The target was a YbaB/EbfC DNA-binding family protein from Nocardiopsaceae.

Target sequence: MSGWEERNERELARLQRTLREVEDASATLEEATEEAVSKNRLVAATVDATGDLVDLKFHTQSYRDMAPTELASAIKDVVNRARARMADRVTELYRPFAPEGIDMGEVMKGTFDTGALFRGLGVEPPR

Starting nanobody, numbered sequentially along the chain: QLQLVESGGGLVQAGGSLRLSCTASGFALLMGWFRQGPGKEREFVASIFIASEKTYYADSVKGRFTISRDNAKNTLYLQMNSLKSEDTAVYYCAAGGIGLPRNEKTYDYWGKGTRVTVSS

In silico complex, binder last:
């Protein structure tokens, strides 16, 4: 009677701990930002956990010597690299909880298939 | 298929209180409330992680609204105190899994909404 009940209690406790760890990971991203700097270090872009641009800095006035197309390209490149850094951070944060086939970039967009995550955690997904 | 049914909306005078309820047909990791006022985009109000019970609030409602959950009834609550005219909106219950608790895209399931009107 108590043997399998103790095992079930331990499994439930492990599940609850894992769910709390996943929730804690999600909570750390609420205030997270990532920055990227251009090769010439004149332009820096900062994005938040949703991938939105929250800051764009010019470190000197030397950007005024750039052709408009050159400047636009530099800005585009640093924004995309900042987003890639954030995607990498999200991937590493959730990697322990989703070892198979989960696109962690989709988690940041809110389109993640939570059924796949539950199956990776060994729990039954919501119907 | 997770189904969410809101209740408790109505007409209330400014300064008054109202409690919204949302009954869920199944399990979710994250539940929350969003609202859409007249002519406005839907915005985050409050959310709660089910396992850790950590809560999140929009700045505009912090200190006035309290999100809570009754696990036995699988019911989510939003206690709204010190109501203001700008709180007038349709309030939606939402449920999701893994992701940012304030981001609308984290929530996969939505109720039909319950209307709250705050008169001055």
């Amino acid at each position: 009677m108590s043997g399998w009940e103790e095992r079930n209690e331990r499994e439930l406790a492990r599940l609850q701990r894992t769910l709390r760890e996943v929730e804690d990971a999600s909570a750390t991203l609420e205030e997270a930002t990532e920055e990227a700097v251009s090769k010439n270090r004149l332009v820096a872009a900062t994005v938040d956990a949703t991938g939105d641009l929250v800051d764009l800095k010019f470190h000197t006035q030397s950007y005024r010597d750039m052709a408009p197309t050159e400047l636009a390209s530099a800005i585009k490149d640093v924004v995309n690299r900042a987003r890639a850094r954030m995607a990498d951070r999200v991937t590493e944060l959730y990697r322990p909880f989703a070892p198979e086939g989960i696109d962690m970039g989709e988690v940041m967009k809110g389109t993640f298939d939570t059924g796949a995550l539950f199956r990776g955690l060994g729990v039954e997904p919501p119907r | 298929q997770l189904q969410l049914v809101e209740s408790g909306g109505g007409l209330v005078q400014a300064g008054g209180s109202l409690r919204l309820s949302c009954t869920a047909s199944g399990f979710a990791l994250l539940m929350g409330w969003f609202r859409q006022g007249p002519g406005k985009e839907r915005e985050f109000v409050a959310s709660i992680f089910i396992a850790s019970e950590k809560t999140y609030y929009a700045d505009s409602v912090k200190g006035r609204f309290t999100i809570s959950r009754d696990n036995a009834k699988n019911t989510l609550y939003l206690q709204m105190n010190s109501l203001k005219s700008e709180d007038t909106a349709v309030y939606y219950c939402a449920a999701g899994g893994i992701g940012l608790p304030r981001n609308e895209k984290t929530y996969d399931y939505w109720g039909k909404g319950t209307r709250v009107t705050v008169s001055s």

All structures and binding outcomes described here were computed rather than measured.

## Mutant 1: F27K/K105D

Binder F27 rested against target F118 and P126, and binder K105 against target K109 and G110. Predicted affinity was lower with F27K/K105D. The mutant could not be placed reliably, so its contacts offered no explanation, although a lysine would plausibly suit that nonpolar patch poorly.

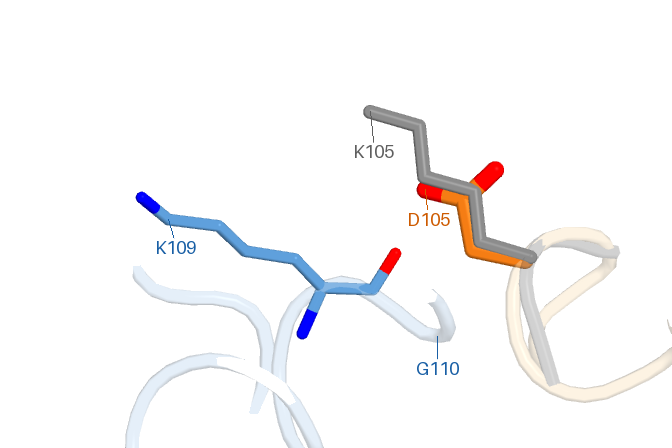
K105D is overlaid on the parent's pose near target K109 and G110, with the old side chain gray, the new one orange and target residues blue. Dashes in these pictures mark polar contacts in a single prediction; the text counts only contacts that most of the models share.

## Mutant 2: A51V/G97W

Binder A51 touched target L19 and made backbone hydrogen bonds with R20 and E23, while binder G97 grazed target T114. A51V/G97W gave a predicted gain and became the parent sequence. The valine lay against target L19, R20 and E23, keeping the E23 bond, and the tryptophan covered target T114 and F118. The added packing probably outweighed a lost salt bridge between binder K54 and target D24.

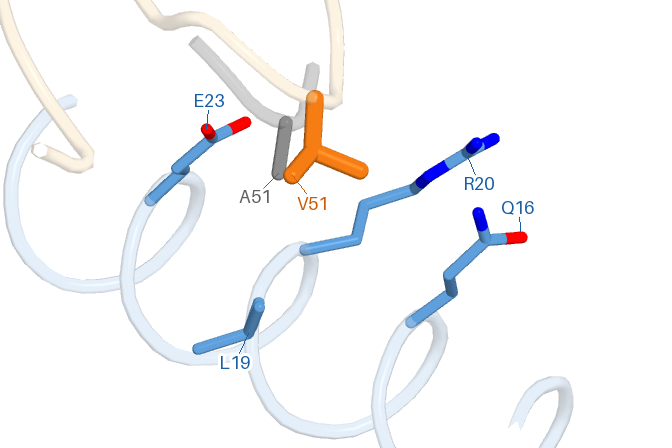
A51V is shown with target Q16, L19, R20 and E23.

## Mutant 3: Y56F/D108N

Y56F/D108N altered two peripheral residues, the tyrosine skimming target A27 and the aspartate target F112 and T114. The pair was predicted to be neutral and was not kept. The phenylalanine sat more snugly on target A27, but binder L29 lost contact with target V22, perhaps offsetting that.

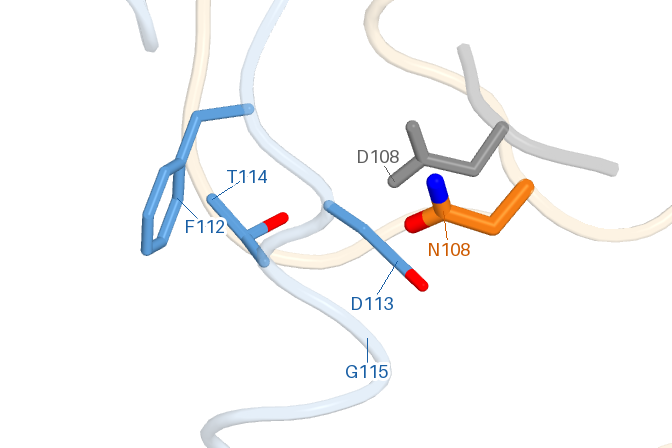
D108N is shown beside target residues F112 to G115.

## Mutant 4: F49Y/K105R

Binder F49 lay across target E23 and S26, whereas binder K105 now only brushed target K109 and G110. F49Y/K105R was expected to be a weaker binder and was set aside. Its binding geometry was uncertain, but the added hydroxyl may have fitted poorly against the target helix.

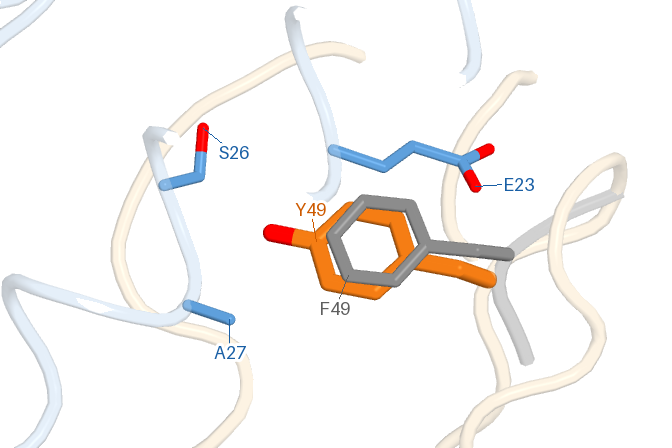
F49Y is shown with target E23, S26 and A27.

## Mutant 5: V51D/G99F

Binder V51 nestled among target L19, R20 and E23, and binder G99 lightly touched target S26, Y94 and M108. V51D/G99F brought a large predicted loss, with no dependable model of the complex. Aspartate could have been repelled by target E23, and phenylalanine may have needed more room than glycine left.

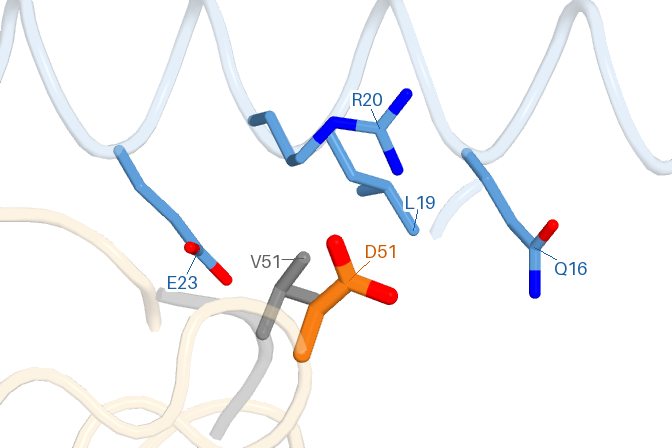
V51D is shown among target Q16, L19, R20 and E23.

## Mutant 6: V51P/I98V

V51P/I98V replaced the same valine, whose backbone bonded to target E23, and shortened an isoleucine touching target V22, Y94, V107 and L117. The modelled interaction got much weaker, and no trustworthy pose emerged. Proline lacks an amide hydrogen to donate, and valine offers less nonpolar surface than isoleucine, so either mutation could have contributed.

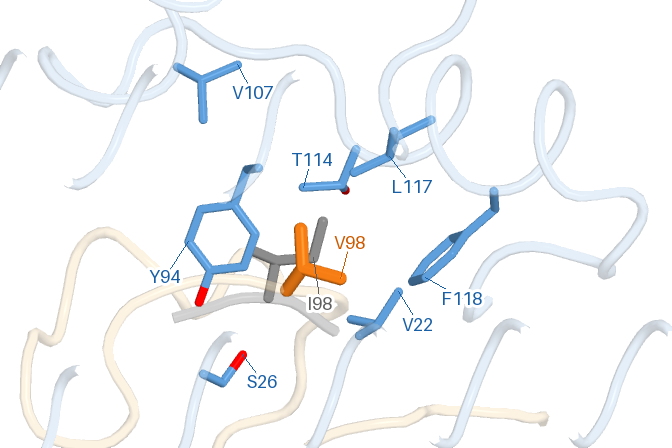
I98V is shown with target residues including V22, Y94, V107 and L117.

## Mutant 7: V51A/D108T

V51A/D108T trimmed the valine lying on target L19, R20 and E23 and replaced the aspartate near target F112 and T114. The combination was predicted to be deleterious, so the parent sequence stood. Alanine kept the backbone bond but packed against target L19 alone, and threonine found no lasting partner. Reduced packing at binder position 51 was a likely contributor.

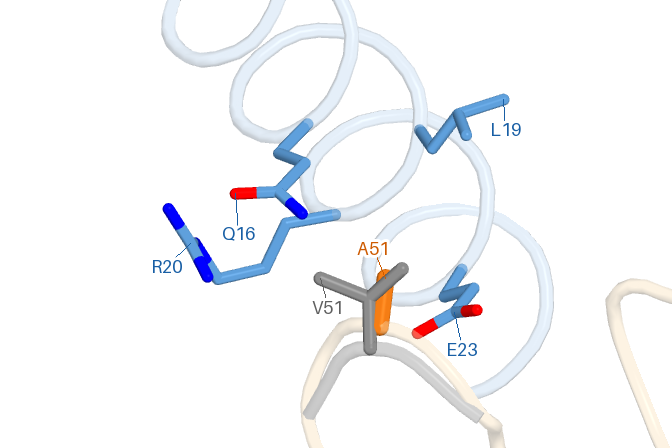
V51A is shown against target Q16, L19, R20 and E23.

## Mutant 8: A28S/I50T

Binder A28 had no persistent contact, and binder I50 made a backbone hydrogen bond to target E23. Predicted affinity was higher for A28S/I50T, which became the parent sequence. Serine remained unengaged and threonine kept the same bond, so the contacts did not explain the gain.

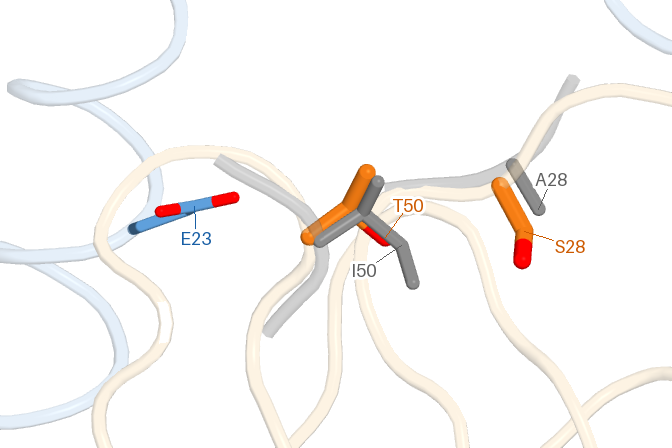
I50T and A28S are shown with target E23.

## Mutant 9: V51N/S52D

Binder V51 and S52 both made backbone hydrogen bonds to target E23, which the serine also held through its hydroxyl. V51N/S52D was expected to be a far weaker binder. No reliable pose was obtained, but losing the valine's packing and setting a carboxylate beside the glutamate were both plausible causes.

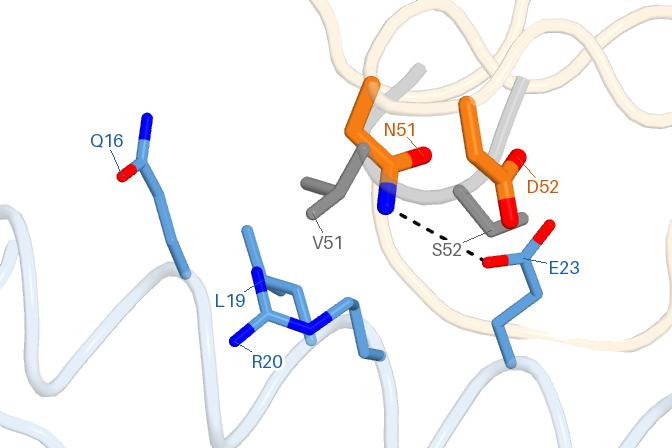
V51N and S52D are shown with target Q16, L19, R20 and E23.

## Mutant 10: S52A/Y56E

S52A/Y56E removed the hydroxyl bonded to target E23 and replaced the tyrosine that grazed target A27. A large predicted loss followed, and the binding mode was unresolved. Alanine cannot supply the side-chain hydrogen bond, and the new glutamate may have been unwelcome near the acidic target E23 and D24.

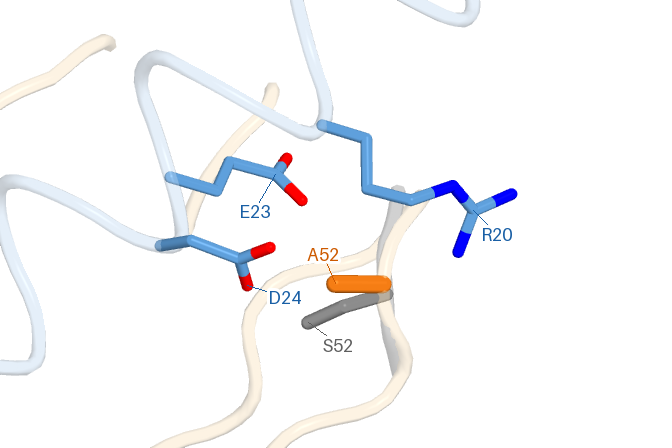
S52A is shown beside target R20, E23 and D24.

## Mutant 11: F27Y/L100P

Binder F27 now leaned on target L19, and binder L100 on target L29, E30, A49 and T50. With F27Y/L100P the modelled interaction got stronger, and this became the parent sequence. Tyrosine stayed on target L19, and proline kept all the leucine's partners except E30. Binder G99 gained backbone hydrogen bonds to target S26 and Y94, and binder N103 reached target T50. Proline may have stiffened the loop in a favorable shape, although neither mutation was tested alone.

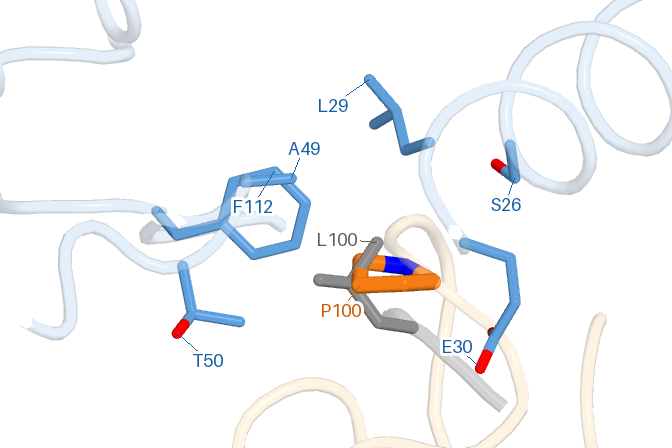
L100P is shown with target residues including L29, E30, A49 and T50.

## Mutant 12: G99I/R102K

Binder G99 bonded to target S26 and Y94, while binder R102 held target E30 through packing, a backbone hydrogen bond and a salt bridge. G99I/R102K was predicted to be strongly deleterious. Isoleucine touched target S26, L29, V90 and Y94, and lysine still lay against target E30, but the polar bonds at both positions were gone. The extra packing apparently could not replace them.

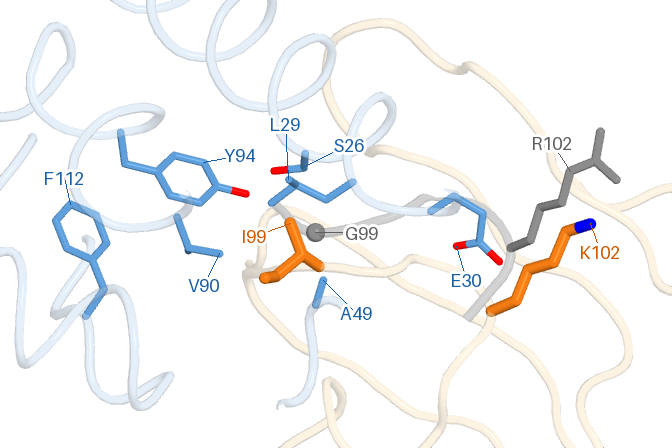
G99I and R102K are shown with target residues including S26, L29, E30, V90 and Y94.

## Mutant 13: T50W/I98P

Binder T50 made a backbone bond to target E23, and binder I98 sat among target Y94, T114, L117 and F118. Predicted affinity was much lower with T50W/I98P, and the nanobody shifted. Tryptophan only skimmed target E23, while proline met target V22 and F118 and made a backbone bond to T114. The shift probably explained why binder G99 also lost its hydrogen bonds and R102 its salt bridge.

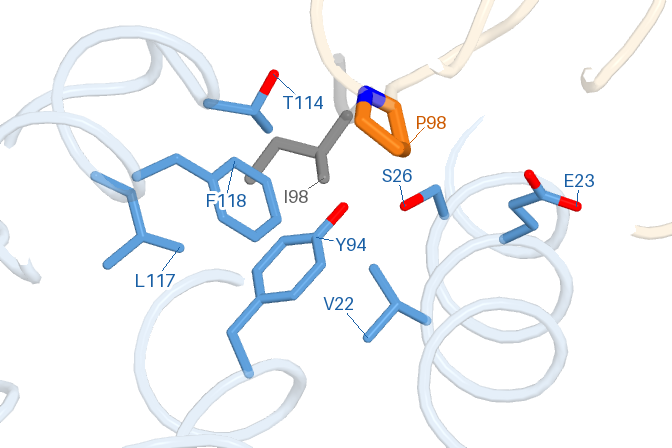
I98P is shown with target residues including V22, Y94, T114 and F118.

## Mutant 14: S52V/Y56F

Binder S52 touched target R20 and hydrogen-bonded to E23, while binder Y56 scarcely reached target A27. S52V/Y56F made the modelled interaction much weaker. Valine lay against target R20 and E23 and kept the backbone bond, but lost the side-chain bond. Because Y56F changed little here and had been part of a neutral pair, the missing serine hydroxyl was the likelier cause.

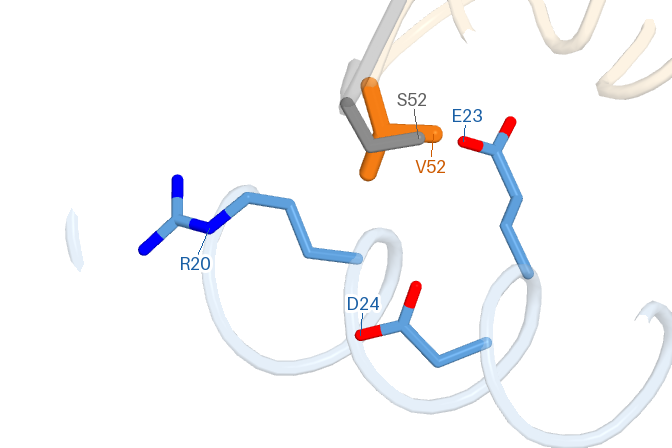
S52V is shown with target R20, E23 and D24.

## Mutant 15: W97Y/D108Q

Binder W97 spanned target T114, F118, V123 and P125, and binder D108 brushed target T114 and R127. W97Y/D108Q left predicted affinity about the same and was not adopted. Tyrosine retained only target T114 and F118, while glutamine bonded to the backbone of target F112, possibly compensating for the smaller ring.

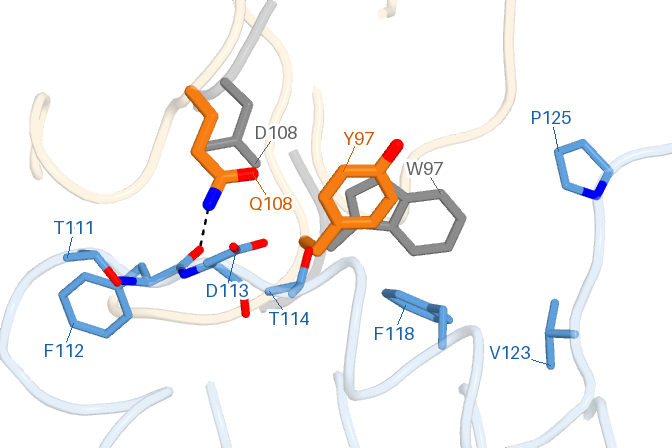
W97Y and D108Q are shown with target residues including F112, T114, F118, V123 and P125.

## The final design

The best design was mutant 11, carrying F27Y/A28S/I50T/A51V/G97W/L100P. It showed a large predicted gain over the start, with moderate confidence in its modelled interface.

Final sequence: QLQLVESGGGLVQAGGSLRLSCTASGYSLLMGWFRQGPGKEREFVASIFTVSEKTYYADSVKGRFTISRDNAKNTLYLQMNSLKSEDTAVYYCAAGWIGPPRNEKTYDYWGKGTRVTVSS

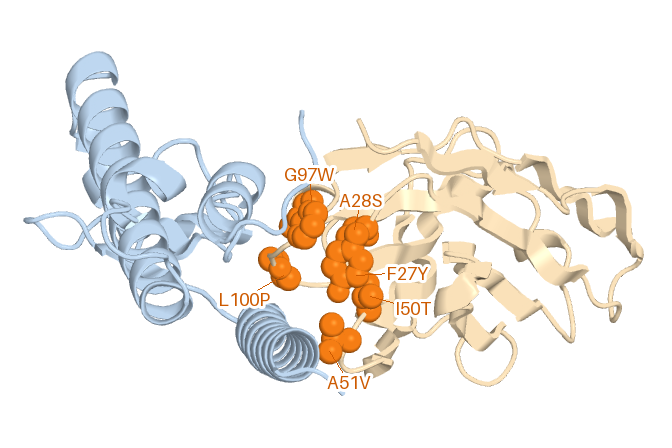
The final complex is shown with the target pale blue, the binder pale orange and the mutated side chains as orange spheres.

The predictions favored a binder that surrounded target E23 with backbone hydrogen bonds from positions 50 to 52, with a compact nonpolar valine at 51, a serine hydroxyl at 52 and phenylalanine alongside at 49. The target patch around T114, L117 and F118 suited an aromatic residue at binder position 97 and isoleucine at 98. Glycine at 99, followed by proline, appeared to let the backbone reach target S26 and Y94. Binder Y27 and L29 covered target L19, while binder K54, R102 and K105 formed salt bridges with target D24, E30 and D52, respectively.

Although mutations were always tested in pairs, the predictions argued against acidic residues near target E23 and, in the binder, against proline at 51 or 98, bulky side chains at 50 or 99, and replacement of S52 or R102.